User: How can a helical binder grip a site that mixes arginines, histidines and asparagines with a few small nonpolar patches?

The target is a YjbQ family protein from Chloroflexota: MVTEKITQLHKIESSKSDFIVFAETLNYETNHALEFIDITEPVREFVSRSDVKYGQLTVSSDHTTAAVIVNENEPLLINDMARILARFAPTGDYYEHNDFSIRTTNMTSAESANAHAHCQHLLLGGSESLPIHNGVLRLGRWQSIFFVELDHARPRSIYLQAIGVKGSDQE

The starting design is a 75-residue minibinder: MLTDEERERRLAELRARNDELQRRYGALIERSIAVVDENPNGDPGAKRVLAEIYAARADVEAQLREVGRARRALR

Co-folded model of the target and the binder:
Amino acid sequence: MVTEKITQLHKIESSKSDFIVFAETLNYETNHALEFIDITEPVREFVSRSDVKYGQLTVSSDHTTAAVIVNENEPLLINDMARILARFAPTGDYYEHNDFSIRTTNMTSAESANAHAHCQHLLLGGSESLPIHNGVLRLGRWQSIFFVELDHARPRSIYLQAIGVKGSDQE
Amino acid sequence: MLTDEERERRLAELRARNDELQRRYGALIERSIAVVDENPNGDPGAKRVLAEIYAARADVEAQLREVGRARRALR
């Protein structure tokens, strides 16, 4: 979309630099289950580097045992969220996925009892999609982007992709 | 500079400490659930117990970060 209203879709314009796909991977070393890492500022910096003026950002966990959410960065709320996740899928419950006496699919040499994290991931989701408007990530005053470790201390990667128009001079 | 045997011994010690700290962390979370369930109106006694649980949890989190740094330094 660019410079043109809906009808602008058809003109222009312009050069191949009008449409951008820009992507990076963020890497983190997490420290424990239920660690909420505010990644808002690294993501804002990514959007700034992308030169996308109008479009969308995807923030995506590369892991089914870690999640990406948008919520308020308030310490008591973070305590509440952690407690609700642990209530929903406690680490101490029996999960067939953790029963290595019967599980044969997708086994690796480093399997751990992580079904609680997969179940918590089901509740939270693995990605967020957010607008880019006028070159800026569009977030409300109390919205932060969290990467949430659900399993245990491990290396994690988060894929960031900005897609949209550069917004070169339409005037 | 550590030998391979010394490095593996240190990593095993750090793994065992990490496992114990993770168990303590989980138990503190379970305790906080019980306190909230037993005190749905958030009376002052429950808030004091939650504050104690959260302080202990913060201490375990700090130790987990320390263990994590030490393990990464030996990789």
């Amino acid at each position: 979309m660019v410079t043109e209203k809906i009808t602008q879709l058809h003109k222009i314009e312009s050069s191949k630099s009008d449409f951008i796909v820009f992507a990076e991977t963020l890497n983190y070393e997490t420290n424990h289950a239920l660690e909420f890492i505010d990644i808002t500022e690294p993501v804002r910096e990514f959007v700034s580097r992308s030169d996308v003026k109008y479009g969308q950002l995807t923030v995506s966990s590369d892991h089914t045992t870690a999640a990406v959410i948008v919520n308020e960065n308030e310490p008591l709320l973070i305590n509440d969220m952690a407690r609700i996740l642990a209530r929903f899928a406690p680490t101490g419950d029996y999960y067939e996925h953790n029963d290595f006496s019967i599980r044969t699919t997708n086994m690796t040499s480093a399997e751990s009892a992580n079904a609680h994290a997969h179940c918590q991931h089901l509740l939270l989701g693995g990605s967020e999609s957010l607008p880019i408007h006028n070159g800026v990530l569009r977030l409300g005053r109390w919205q932060s982007i969290f990467f949430v470790e659900l399993d245990h201390a491990r290396p994690r990667s988060i894929y960031l992709q900005a897609i949209g128009v550069k917004g070169s001079d339409q005037e | 500079m550590l030998t391979d045997e010394e490095r593996e011994r240190r990593l095993a010690e750090l793994r065992a400490r990490n496992d114990e700290l993770q168990r303590r962390y989980g138990a503190l979370i379970e305790r906080s659930i019980a306190v909230v369930d037993e005190n749905p109106n958030g009376d002052p006694g429950a808030k004091r117990v939650l504050a104690e649980i959260y302080a202990a949890r913060a201490d375990v989190e700090a130790q987990l970060r320390e263990v994590g740094r030490a393990r990464r330094a030996l990789r």

Reply: It has to cover nonpolar surface while accommodating polar groups. Initially, its first helix lies against the target's Arg83, Ala86 and Arg87, and its second meets Asn79 and the stretch from Glu29 to His32. All structures and outcomes here are computed, and none has been confirmed by experiment.

User: What does G68A do? The binder's Gly68, in helix 2, has no steady target contact.

Reply: It ranks better and becomes the running best. Ala68 grazes the target's Thr30, Asn31 and Ala153. Its methyl group may fill a small gap, and alanine also favors a helix more than glycine does.

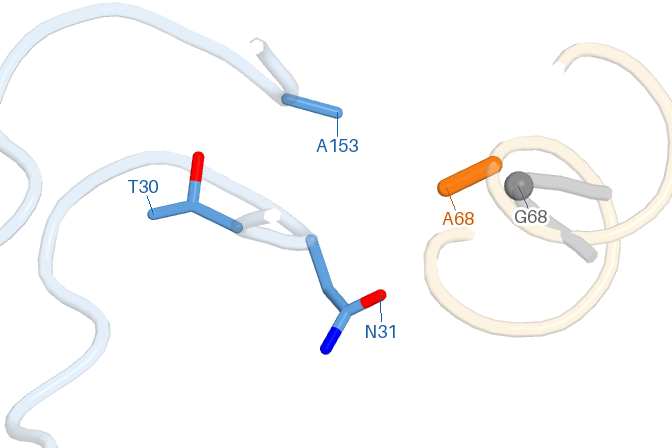
G68A beside target Thr30, Asn31 and Ala153, with the old side chain gray, the new one orange and target residues blue. The close-ups each come from a single predicted structure, whose polar contacts are dashed; the description keeps to bonds found in a majority of the models.

User: Ile33, in helix 1, rests against the target's Arg83, Ala86 and Arg87. How does I33Y fare?

Reply: Predicted affinity falls sharply, so Ile33 stays. Tyrosine still meets Arg83 and Ala86 but loses Arg87, while the binder's Tyr25 picks up contact with target His32. The ring probably fits this helical surface less well than a compact, branched side chain.

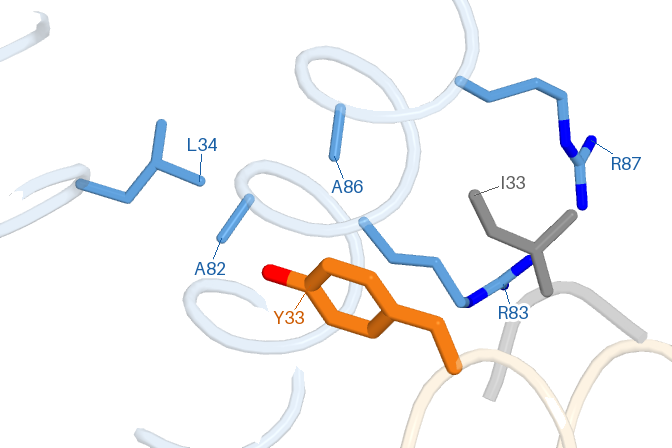
I33Y with target Leu34, Ala82, Arg83, Ala86 and Arg87.

User: And R65Q? Arg65, in helix 2, lies against the target's Asn31.

Reply: It ranks worse and is dropped. Gln65 also touches Asn31, so the contacts don't explain the difference, though the lost positive charge may matter.

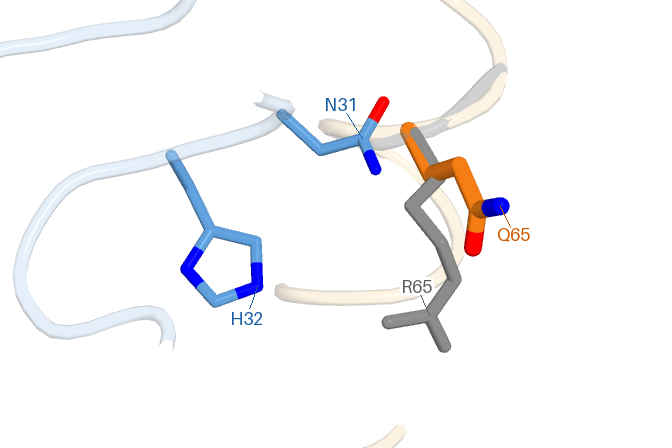
R65Q with target Asn31 and His32.

User: Gln22, in helix 1, brushes the target's Asp151 and His152. What about Q22E?

Reply: Predicted binding is stronger, and the mutation is kept. Glu22 makes only light contact with His152. A carboxylate may be a better partner for that histidine than an amide is.

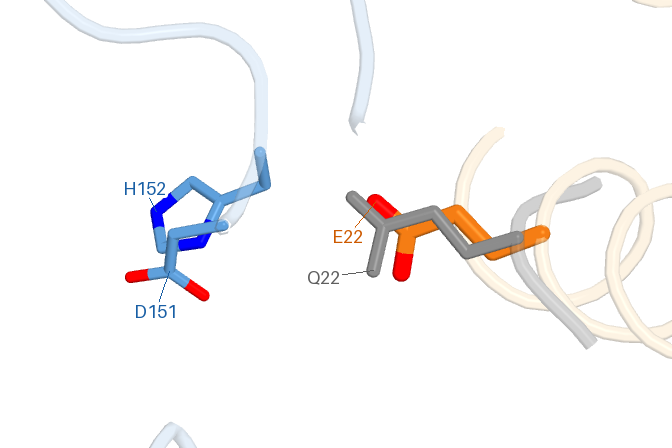
Q22E with target Asp151 and His152.

User: What happens with E22S, L64Y and R65Y together? Glu22 grazes target His152, while Leu64 and Arg65 in helix 2 meet target His32 and Asn31, respectively.

Reply: The design ranks far worse, and none of the three is kept. Ser22 has no steady contact, the tyrosines retain their predecessors' partners, and the binder's Tyr25 loses a hydrogen bond to the backbone of target Ala33. Crowding or lost charges could be responsible, but this trial cannot separate the mutations.

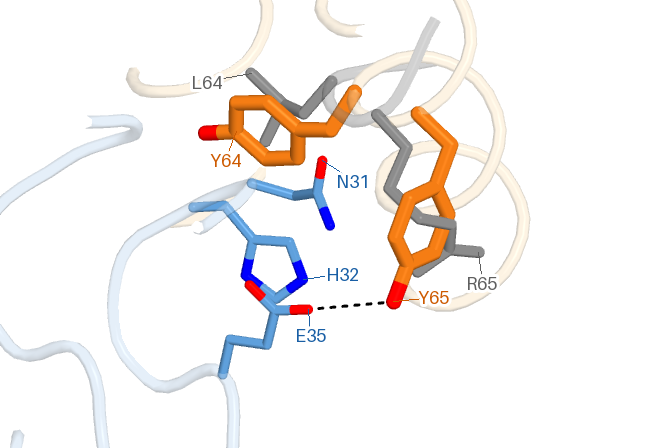
L64Y and R65Y with target Asn31, His32 and Glu35.

User: How about N18R, Y25F and G26W, all in helix 1? Asn18 and Gly26 have no steady contacts, and Tyr25 makes that backbone hydrogen bond.

Reply: Predicted affinity rises, and all three join the running best. Arg18 reaches target His152. Phe25 gives up the hydrogen bond and settles against target Ala33 and Leu34, while Trp26 covers those two plus Thr91 and His116. Burying this partly nonpolar patch plausibly helps, although no single mutation can take the credit.

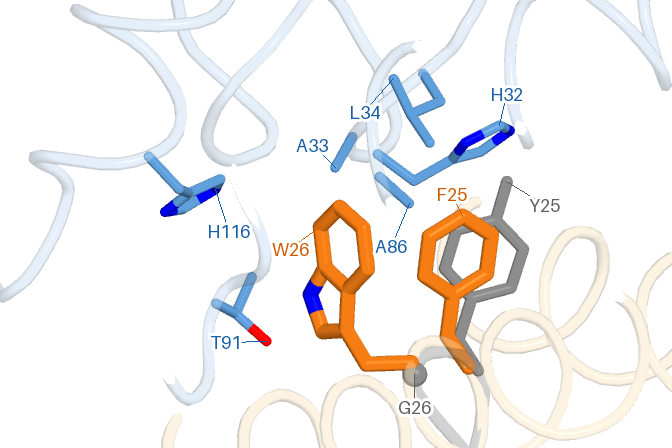
G26W and Y25F with target His32, Ala33, Leu34, Ala86, Thr91 and His116.

User: Back at the binder's Arg65, against target Asn31, what does R65K do?

Reply: It is predicted to be neutral, so arginine stays. Lys65 keeps the contact. Since lysine is tolerated and glutamine is not, a long, positive side chain seems to suit this spot, perhaps because target Glu35 is nearby.

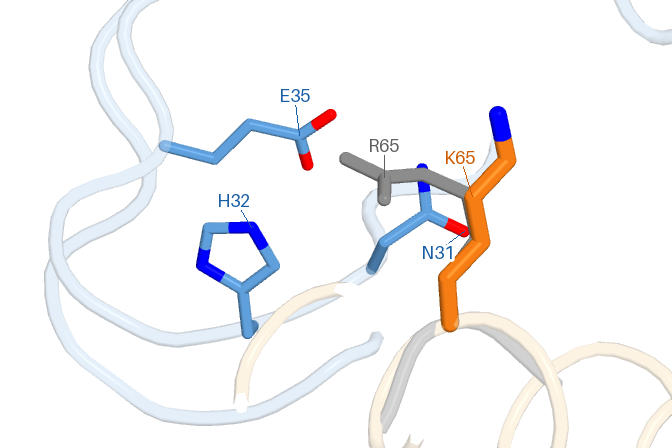
R65K with target Asn31, His32 and Glu35.

User: Tyr54, in helix 2, touches the target's Asn79 and hydrogen-bonds to its Arg83. What comes of Y54R?

Reply: The ranking hardly moves, and Tyr54 remains. Arg54 lies against target Leu76 and Asn79, so the new contact may offset the lost hydrogen bond.

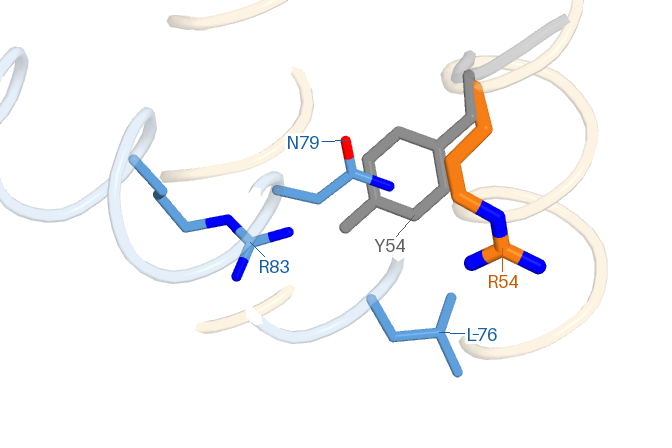
Y54R with target Leu76, Asn79 and Arg83.

User: And E61D? Glu61, in helix 2, sits against the target's His32.

Reply: This design is predicted to bind worse and is set aside. Asp61 retains both the charge and the contact. Its shorter chain may meet the histidine less comfortably, and aspartate is also a poorer helix former.

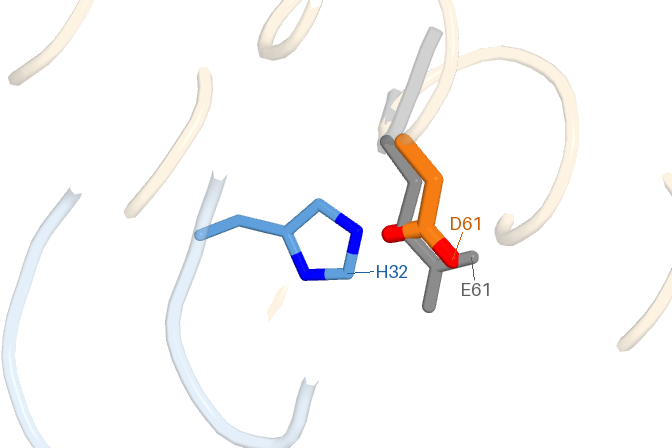
E61D with target His32.

User: The binder's Arg18 leans on target His152. What is the effect of R18P?

Reply: It is predicted to be deleterious, so Arg18 stays. Pro18 makes no steady contact. Proline can also distort a helix, so the cost may go beyond losing His152.

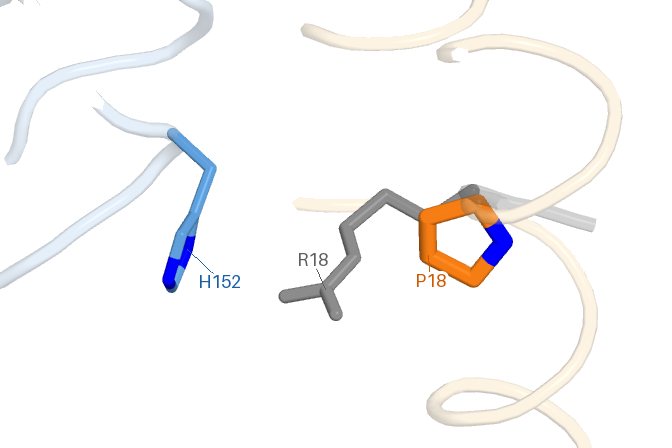
R18P with target His152.

User: Arg57, in helix 2, hydrogen-bonds to the target's Asn79. How does R57K compare?

Reply: Predicted affinity is about the same, and the running best stands. Lys57 has no lasting contact, which suggests that this hydrogen bond contributes little.

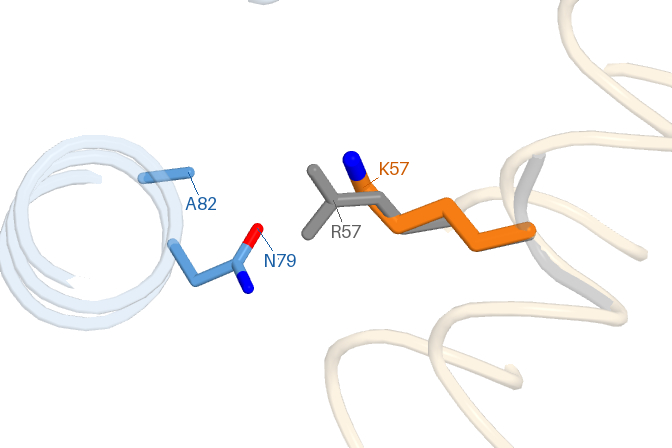
R57K with target Asn79 and Ala82.

User: What about the reversion A68G? The binder's Ala68 lightly touches target Thr30, Asn31 and Ala153.

Reply: Predicted binding is weaker, so alanine is retained. Gly68 loses those contacts, and the binder's Arg18 also comes away from target His152. This agrees with the first trial: the methyl group may help seat the binder or steady its helix.

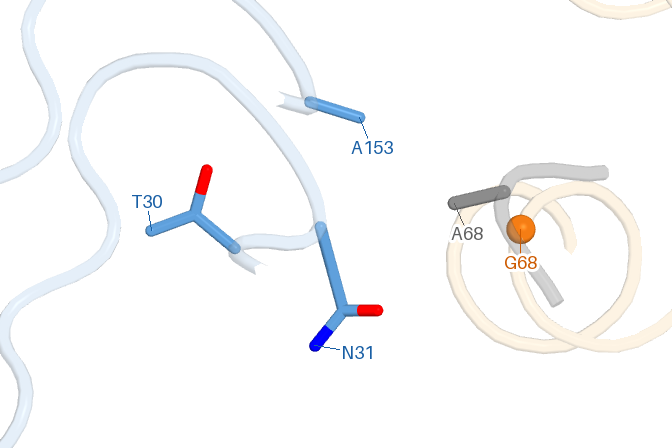
A68G with target Thr30, Asn31 and Ala153.

User: The binder's Leu64 rests on target His32. How does L64W fare?

Reply: It ranks worse and is not carried forward. Trp64 still meets His32, but the binder's Arg18 loses target His152 and its Phe25 loses target Ala33. The bulky ring may shift the binder enough to loosen helix 1 from the target.

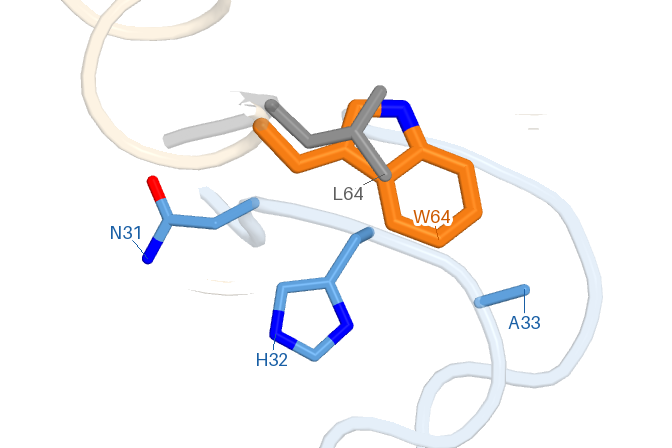
L64W with target Asn31, His32 and Ala33.

User: Glu5, early in helix 1, has no steady target contact. What does E5P do?

Reply: Predicted binding is essentially unchanged, and Glu5 stays. Pro5 makes no contact either. Proline is probably tolerated because it sits near the start of the helix, away from the interface.

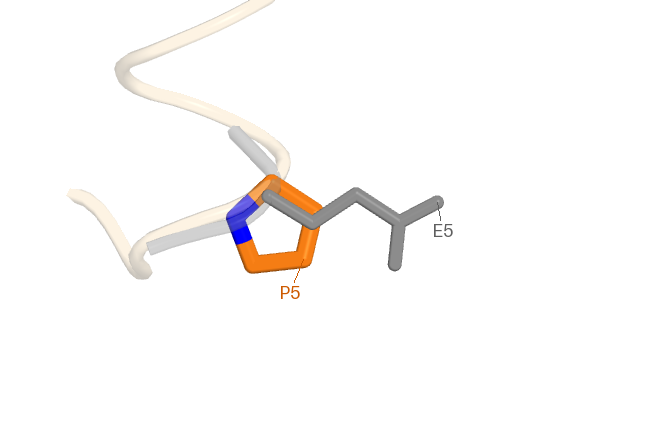
E5P, with no target residue close enough to be drawn.

User: And R75L? Arg75, in the binder's terminal loop, forms a salt bridge with target Glu29 in the starting design but has no steady contact in the running best.

Reply: It ranks about the same and is not adopted. Leu75 finds no steady partner either, so this end of the chain seems to matter little.

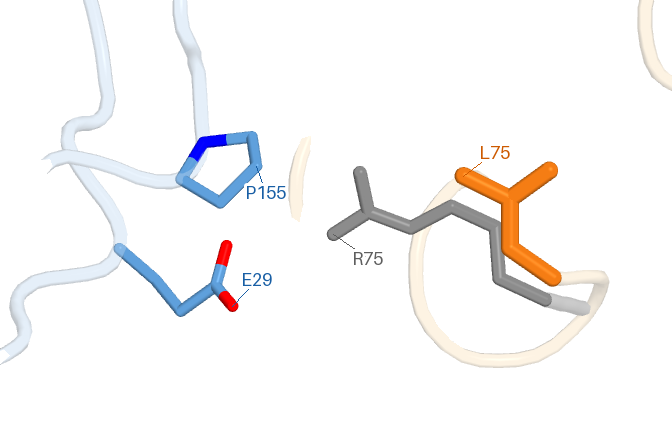
R75L with target Glu29 and Pro155.

User: Which design is best overall?

Reply: The one carrying N18R, Q22E, Y25F, G26W and G68A. It ranks far better than the start, and its interface is predicted with confidence.

Its sequence is: MLTDEERERRLAELRARRDELERRFWALIERSIAVVDENPNGDPGAKRVLAEIYAARADVEAQLREVARARRALR

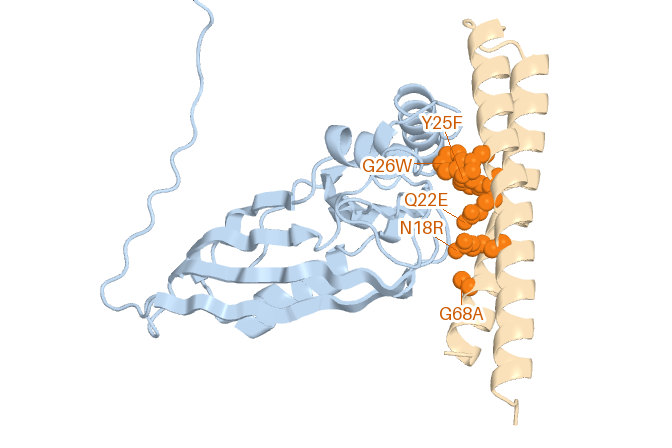
The whole final complex, with the target pale blue, the binder pale orange and side chains that differ from the start as orange spheres.

User: What does this target want from a binder?

Reply: On helix 1, the predictions favor aromatic Phe25 and Trp26 over the target's Ala33 and Leu34, together with Arg18 against its His152, a set whose gain is seen only in combination. They also favor Glu22, which hydrogen-bonds to that histidine in the final model. Compact Ile33 suits the target's Arg83, Ala86 and Arg87. Beside it, the binder's Val36 meets Arg83 and its Asp37 forms a salt bridge with Arg87, though neither is tested by mutation.

On helix 2, they favor Glu61 and Leu64 against target His32, a long positive side chain at 65 beside target Asn31, and alanine at 68. The binder's Arg72 touches target Glu29 but is untested, while positions 54 and 57, near target Asn79, accept arginine and lysine, respectively.

The predictions argue against tyrosine at binder position 33, tryptophan at 64, the shorter acid at 61, glutamine at 65, proline at 18 and glycine at 68. Large rings appear welcome where there is open surface to cover, and costly where an aliphatic side chain already fits.